# Reading a minibinder interface on mycothiol acetyltransferase

Target, mycothiol acetyltransferase from Alphaproteobacteria: MSAALHLARPEDIERLLGLVAAFHKEEGLESTDEARYAALIPLLEGIPHGCIYLIGPARAPLGYVIVTFGWSVEFGGMDGFVDEIYIRPAVRGRGIATEVLIQLPKALATAGLTALHLEVERENETAQRLYTRTGFRPRERYMLMSKTL

Starting binder, 87 residues: MRSEEKEEAKKQAIAFFRKVLDEAEAKAKNEEERKAVEYYRKQVDRFEASSPAEAAYYAVLLMLGLESVYGVDYDEDFLKIVKRLMR

Co-folded model of the target and the binder:
């Protein structure tokens, strides 16, 4: 099985819900089935704010990645942000994340995006090395800050 | 004007996407494949109806989706058309 990327559609909602629930549980995020469905279904239905890829076989995905789109004056146009990336624990350590981090930016660049961003925990040196090896660079002058509205 | 250039680029992109989907529809062999075509035709309709501010985002979604499902290989002439939408 390759680490193919498949843009998710509404018929993938049940498979996707299972993966997202597993990721949120692993991360200690409190989310309900209703909240996950409400957040995911508009992206599957094609709102222009982002997209969801399934990783691996479309009918038995190994994971997913959610990309949101924005507009960056600094980068000169449309950019993306990796909102969530998840690979099933049973298939980790097989280079799947590396393949995704090579394939996804290429697809986005072809479609015209100027940059792709992500966040990574400061303590997660293994993930940081993976992201650096696949072409991401830290923006050390900056940190992410959020305010709930 | 830049607005006129963007509208022409949008028309050209719509024609390209619809041609891809016409070919995909002719090749569709099962319900799953027909549903994919139906979905992307709806997305082209959304792109056609989109405001100038939204058009670039819909074009990106279509490019990503059609590449993902049908393996579309976008040539330089088409990439130039899409670039006009993003300026």
């Amino acid at each position: 099985m390759s680490a193919a990327l498949h843009l998710a559609r509404p018929e993938d909602i049940e498979r996707l819900l299972g993966l997202v629930a597993a990721f949120h549980k692993e991360e200690g995020l409190e989310s309900t089935d209703e909240a996950r469905y409400a957040a995911l279904i508009p992206l599957l239905e094609g709102i222009p704010h982002g997209c969801i890829y399934l990783i691996g076989p479309a009918r038995a995905p190994l994971g997913y990645v959610i990309v949101t789109f924005g507009w960056s004056v600094e980068f000169g146009g449309m950019d993306g942000f990796v909102d969530e990336i998840y690979i099933r624990p049973a298939v980790r350590g097989r280079g799947i994340a590396t393949e995704v981090l090579i394939q996804l930016p290429k697809a986005l660049a072809t479609a015209g995006l100027t940059a792709l961003h992500l966040e990574v925990e400061r303590e997660n040196e293994t993930a940081q090395r993976l992201y650096t090896r696949t072409g991401f660079r830290p923006r050390e002058r900056y940190m992410l800050m959020s305010k709930t509205l | 004007m830049r607005s006129e250039e963007k509208e022409e680029a949008k028309k050209q992109a719509i024609a390209f996407f619809r041609k891809v989907l016409d070919e995909a529809e002719a090749k569709a062999k099962n319900e799953e494949e027909r549903k994919a075509v139906e979905y992307y035709r709806k997305q082209v309709d959304r792109f056609e109806a989109s405001s100038p501010a939204e058009a670039a985002y819909y074009a990106v979604l279509l490019m990503l989706g059609l590449e993902s499902v049908y393996g579309v290989d976008y040539d330089e002439d088409f990439l130039k058309i899409v670039k006009r939408l993003m300026r």

The target site combines a largely hydrophobic patch (P48, F69, W71, M78, A107, L108, A111, L113) with a more polar flank (R9, E45, G46). Binder helix 3 covers the patch, helix 2 follows the flank, and helix 4 reaches target T110 and G112.

Every structure and binding outcome here is computed rather than measured. Each variant is compared with the parent sequence, the best design so far.

## 1. Q43R/V60F

Problem: State whether Q43R/V60F is predicted to be favourable or unfavourable for binding.

Solution: Strongly unfavourable. On helix 2, R43 packs against target G46, which glutamine only grazed. On helix 3, F60 keeps valine's contacts and adds target L108, but binder L61 loses target F69 and binder L64 loses target A107. The ring may crowd its neighbours, though neither edit is isolated.

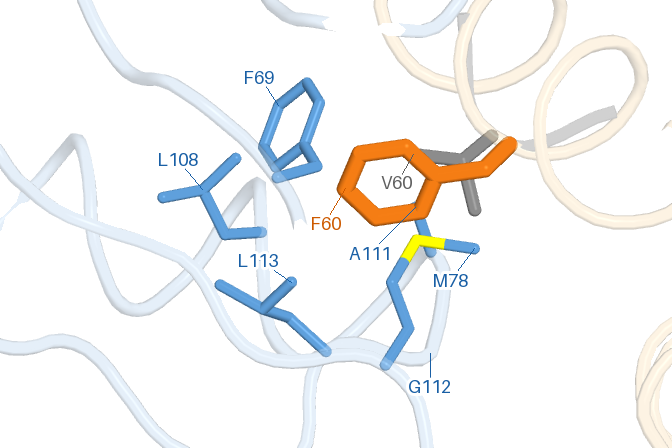
V60F beside target F69, M78 and L108, with the old side chain gray, the new one orange and target residues blue. Dashes in these pictures mark polar contacts in a single prediction; some don't hold up in repeat predictions, and the text doesn't count them.

## 2. A56P/V69A

Problem: What is the expected effect of A56P/V69A on binding?

Solution: It is expected to enhance binding. Both edits lie on helix 3. P56 grazes target M78 as alanine did, A69 gives up a faint contact with target R9, and binder Y57 loses its hydrogen bond to target G70. These contacts do not explain the gain. Both edits enter the parent sequence.

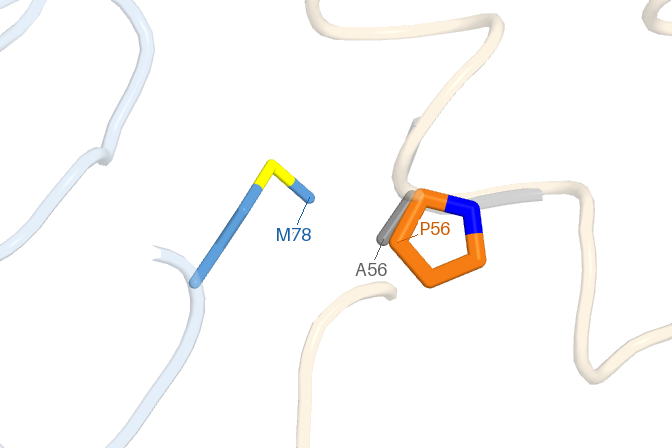
A56P beside target M78.

## 3. Q43K/V60Y

Problem: What is the predicted effect of Q43K/V60Y on binding, in brief?

Solution: Strongly negative, with no reliable bound structure. Binder V60 normally sits among target F69, M78, A111 and L113. A second aromatic replacement faring badly suggests limited room, although position 43 again changes too.

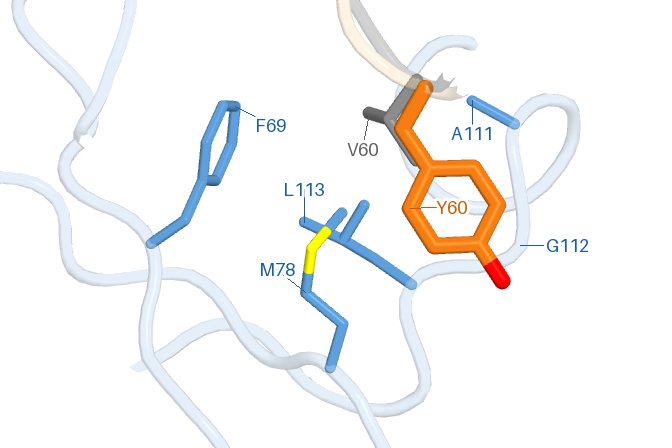
V60Y among target F69, M78, A111 and L113.

## 4. Q43W/Y74N

Problem: If Q43W/Y74N is introduced, does predicted binding go down?

Solution: Yes, it drops sharply. In the parent sequence, binder Q43 only brushes target E45 and G46, and binder loop residue Y74 brushes target T110. Such light contacts offer little explanation, and the variant cannot be docked with confidence.

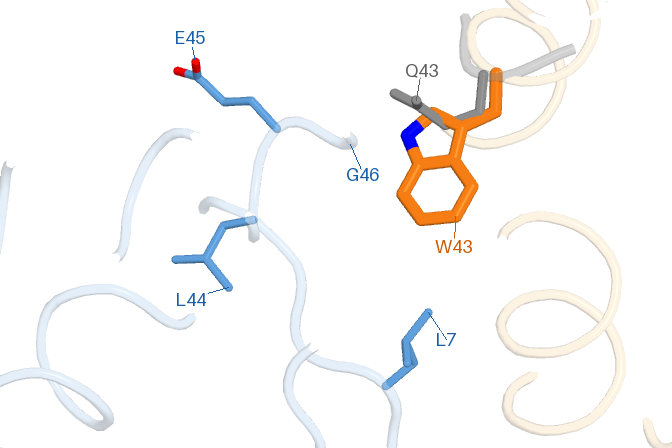
Q43W near target L44, E45 and G46.

## 5. L64K/Y74L

Problem: Would you expect L64K/Y74L to loosen the binder's hold?

Solution: Yes, the predicted hold loosens greatly, and the placement becomes uncertain. L64, on helix 3, normally nestles against target A107, L108 and A111. Burying a charge there is probably costly, though replacing the peripheral binder Y74 may contribute.

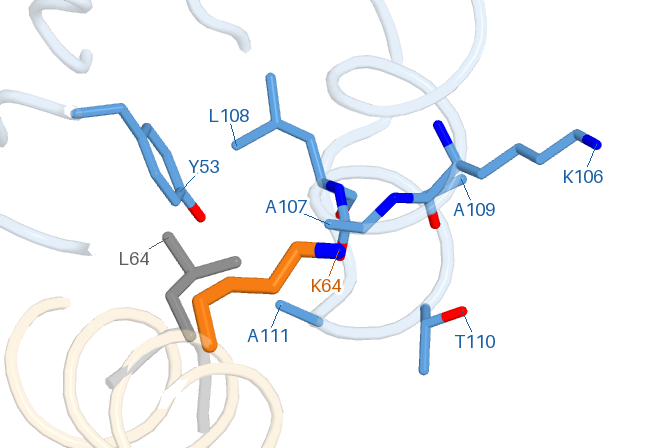
L64K laid onto the earlier design's pose, near target A107, L108 and A111.

## 6. Q43M/L64K

Problem: Is predicted binding preserved in the Q43M/L64K variant?

Solution: No, it is greatly reduced, again without a dependable bound structure. L64K now fares badly with two different companion edits, strengthening the inference that this hydrophobic surface disfavours lysine.

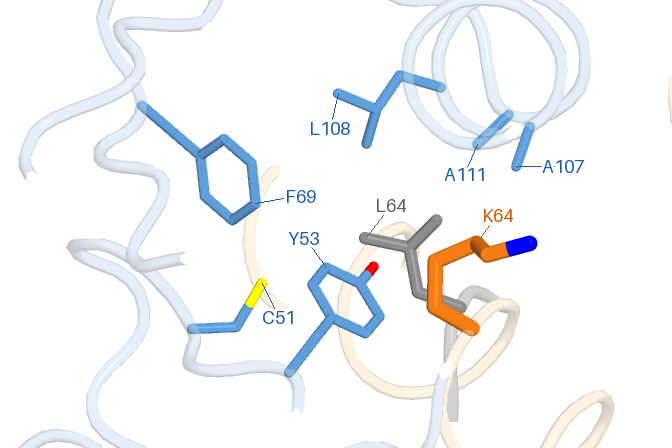
L64K near target F69, A107, L108 and A111.

## 7. Y39H/L79K

Problem: State whether Y39H/L79K is predicted to be favourable or unfavourable.

Solution: Favourable. On helix 2, H39 keeps tyrosine's packing on target R9 and P10, trading a hydrogen bond to target L44 for contact with E45. On helix 4, K79 rests against target T110, which leucine only skimmed. Binder Q43 also gains packing and a backbone hydrogen bond at target G46. The smaller ring may let helix 2 settle closer, but neither edit can be credited alone. Both join the parent sequence.

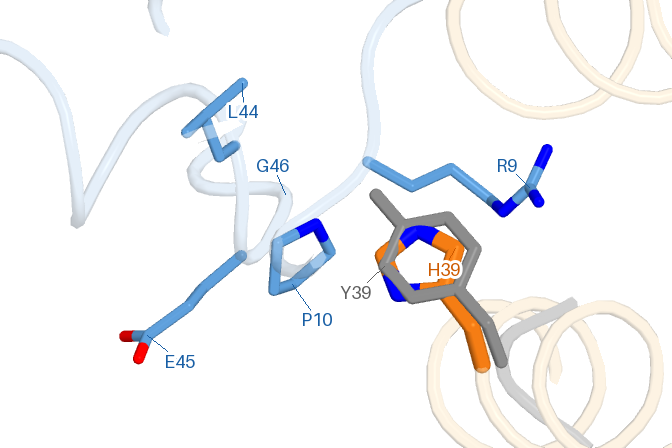
Y39H beside target R9, P10, L44 and E45.

## 8. K35R/E67Q

Problem: What effect is K35R/E67Q expected to have on binding?

Solution: Essentially none. Neither original residue touches the target consistently. R35, on helix 2, just reaches target E11, while Q67, on helix 3, stays uninvolved. The parent sequence stands.

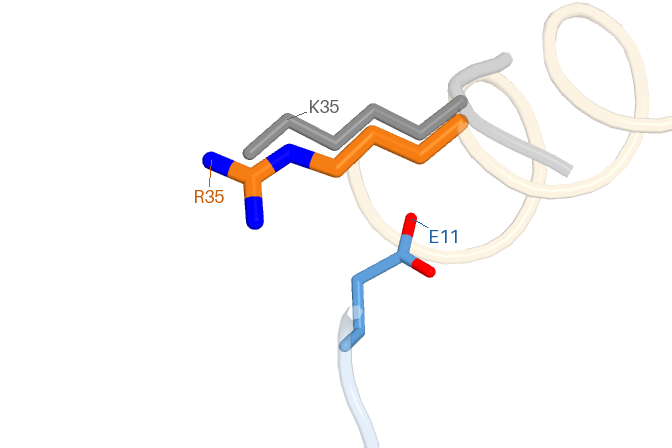
K35R near target E11.

## 9. E32D/L62I

Problem: What is the predicted effect of E32D/L62I?

Solution: Neutral. On helix 2, D32 forms a salt bridge with target R9, where glutamate has no lasting contact in the parent sequence. Position 62, on helix 3, stays off the interface. Water may compete with the charge pair, limiting its value. Neither edit is kept.

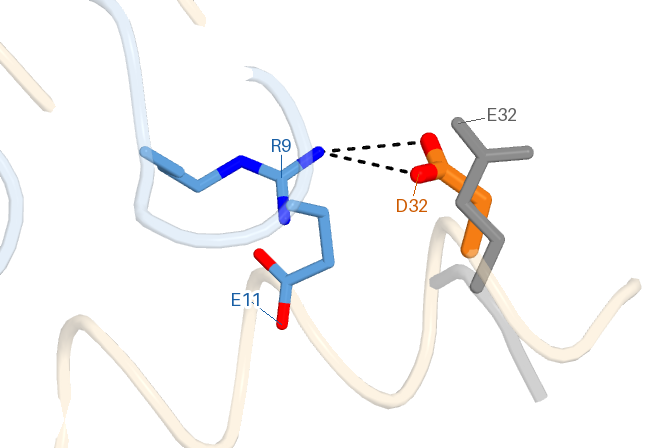
E32D near target R9 and E11.

## 10. Q12E/E32D

Problem: Does predicted binding go down with Q12E/E32D?

Solution: No, it holds about steady. Binder D32 again pairs with target R9, while position 12, on helix 1, makes no stable target contact as either residue. The parent sequence is retained.

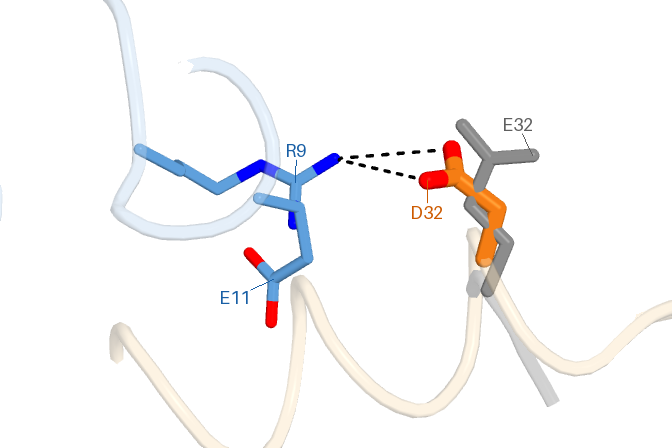
E32D with target R9 and E11.

## 11. E32D/F47L

Problem: Would you expect E32D/F47L to loosen the hold?

Solution: No, the modelled hold is about unchanged. The D32 bridge to target R9 returns, and binder R46 gains a backbone hydrogen bond to target G46. Position 47, on helix 2, remains uninvolved. Across three pairings the bridge brings no evident benefit, and neither edit is kept.

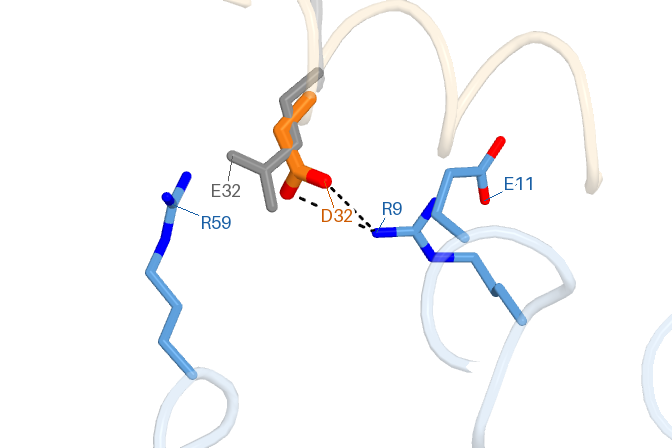
E32D near target R9, E11 and R59.

## 12. A36L/M86S

Problem: Is predicted binding preserved in A36L/M86S?

Solution: No, it is reduced. On helix 2, L36 touches target R9 as alanine did, but binder Y40 loses that contact. On helix 4, S86 keeps target W71 but lacks methionine's reach to G112. Crowding, lost packing or both could be responsible.

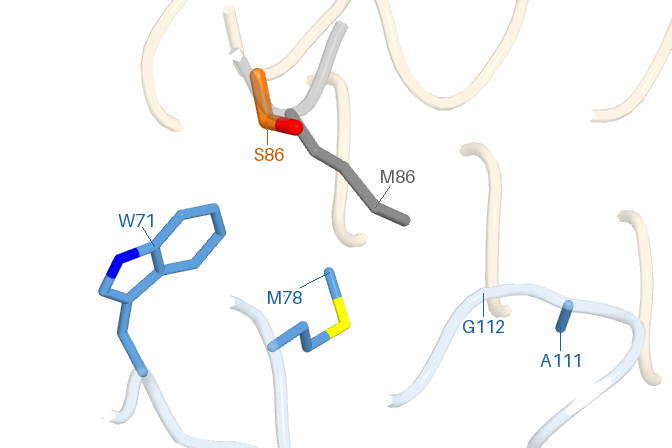
M86S near target W71, M78 and G112.

## 13. P56S/L64I

Problem: State whether P56S/L64I is predicted to be favourable or unfavourable.

Solution: Strongly unfavourable. Binder S56 stays marginal, skimming target W71 as well as M78. I64 leaves target A107, L108 and A111 for L7 and C51. Isoleucine branches closer to the backbone than leucine, so shape may matter alongside hydrophobicity. Removing the proline could also contribute.

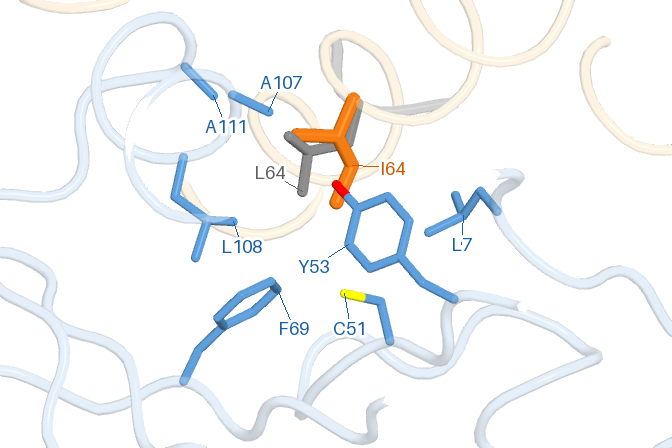
L64I among target L7, C51, A107, L108 and A111.

## 14. A36V/M63Q

Problem: How is A36V/M63Q expected to affect binding?

Solution: It is expected to diminish binding. Binder V36 still meets target R9. On helix 3, Q63 keeps methionine's contact with target A111 and adds a backbone hydrogen bond, while binder M86 gains target M78. These gains leave the decline unexplained, although both enlargements of A36 now accompany poorer predictions.

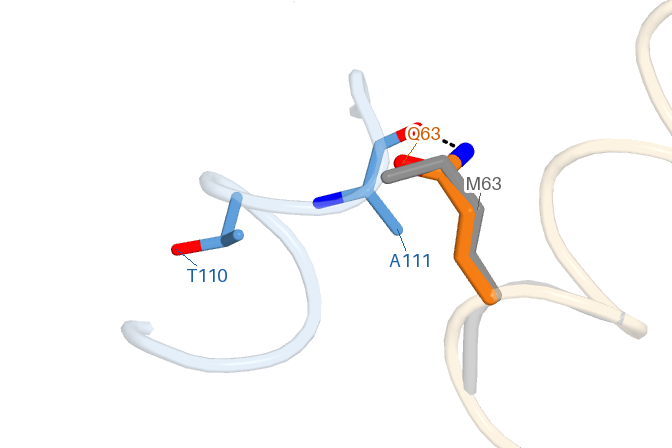
M63Q beside target T110 and A111.

## 15. Q43D/K79P

Problem: What is the predicted effect of Q43D/K79P?

Solution: Negative. The shorter D43 loses glutamine's hydrogen bond and packing at target G46 and brings negative charge near target E45. P79 merely brushes target T110 and may distort helix 4. Binder H39 loses target E45, though binder M63 gains target T110.

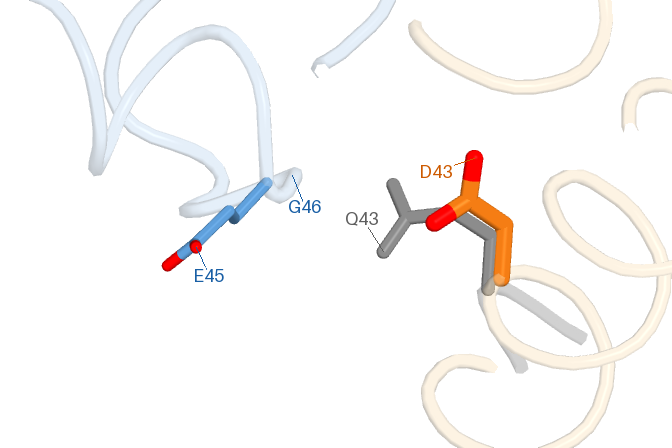
Q43D near target E45 and G46.

## 16. H39D/S68V

Problem: Does predicted binding go down with H39D/S68V?

Solution: Yes, it falls steeply. D39 forms a salt bridge with target R9 but loses P10 and E45. On helix 3, V68 cannot make serine's hydrogen bond to the target L7 backbone and meets target L5 and Y53 instead. Binder A36 and Y40 leave target R9, and binder Q43 loses its hydrogen bond. New contacts form with target L7, C51 and Y53, suggesting that the binder shifts.

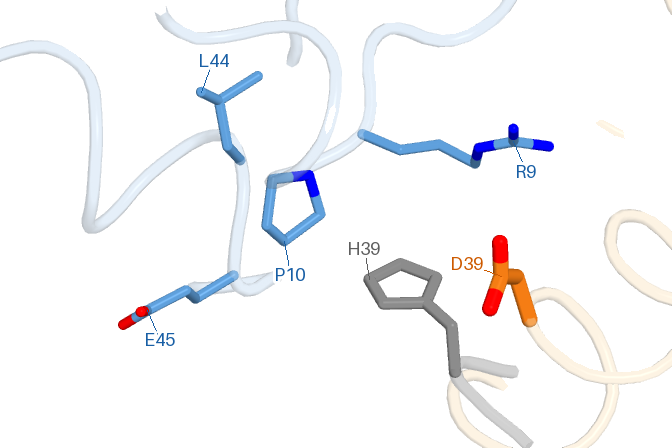
H39D beside target R9, P10 and E45.

## 17. L64W/K79N

Problem: Would you expect L64W/K79N to loosen the hold?

Solution: Yes, the predicted hold is far looser, with no trustworthy placement. Tryptophan may be too bulky for leucine's seat against target A107, L108 and A111, and asparagine may not match lysine's packing on target T110.

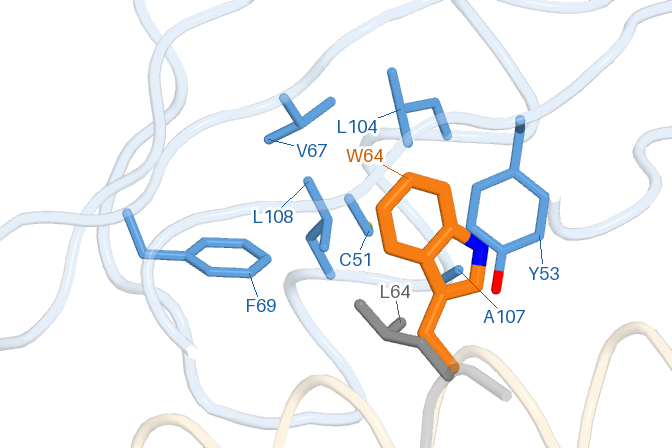
L64W near target F69, L104, A107 and L108.

## 18. Y57F/L61E

Problem: Is predicted binding preserved in Y57F/L61E?

Solution: No, it is much reduced. On helix 3, F57 keeps tyrosine's contacts and adds target W71. E61 still lies against target P48 and F69, and gains a backbone hydrogen bond to target G50. That bond may not repay burying a carboxylate where leucine sat, though the edits are not separated.

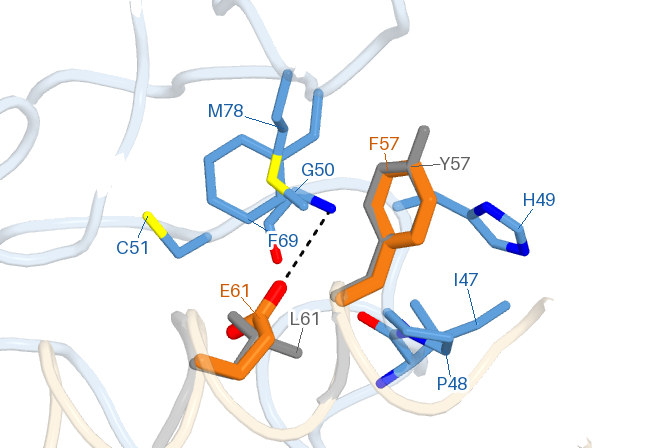
L61E and Y57F against target P48, G50, F69 and M78.

## 19. L61S/S68Q

Problem: State whether L61S/S68Q is predicted to be favourable or unfavourable.

Solution: Strongly unfavourable. Binder S61 no longer reaches target P48 or F69, and Q68 swaps the hydrogen bond and packing at target L7 for contact with L5. Binder V60 loses target F69 and binder M86 loses target G112, while binder Y57 gains target G70. Thinner hydrophobic packing is a plausible cause.

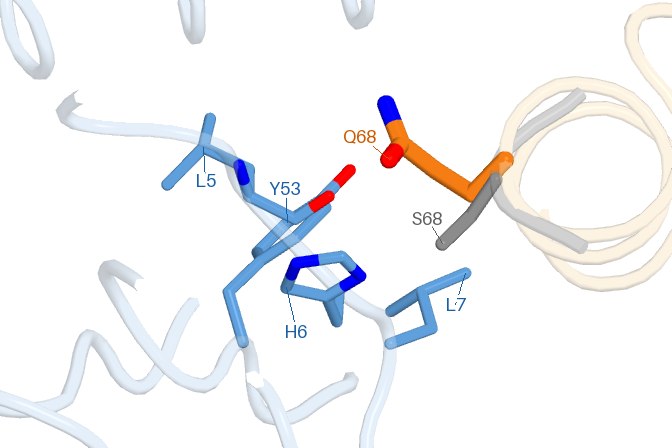
S68Q near target L5, H6 and L7.

## What the target wants

The best design carries A56P/V69A and Y39H/L79K. It is predicted to bind better than the start, with a confidently modelled interface.

Final sequence: MRSEEKEEAKKQAIAFFRKVLDEAEAKAKNEEERKAVEHYRKQVDRFEASSPAEAPYYAVLLMLGLESAYGVDYDEDFKKIVKRLMR

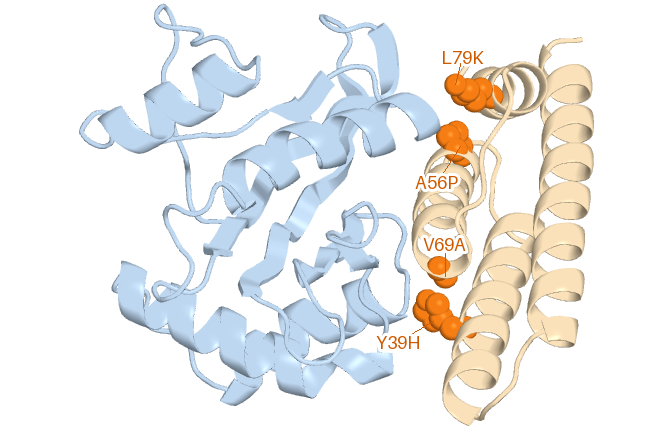
The final complex, with the target pale blue, the binder pale orange and side chains that differ from the start as orange spheres.

Because edits come in pairs, preferences at single positions are inferences. The predictions favour a closely fitted hydrophobic face on binder helix 3: an aromatic at 57 over target P48, F69 and M78, compact valine at 60, leucine at 61 against target P48 and F69, and leucine at 64 against target A107, L108 and A111.

Around that core, they favour small residues at binder 36 and 68, with S68 bonding to the target L7 backbone. Binder H39 suits the polar flank, and Q43 reaches the target G46 backbone. The long side chains of binder M63, K79 and M86 cover target A111, T110 and G112, respectively.

The predictions argue against aromatics at binder 60, charged or polar residues at 61, and charge, extra bulk or altered branching at 64. Added salt bridges to target R9 bring no evident gain, and they are no substitute for the existing packing.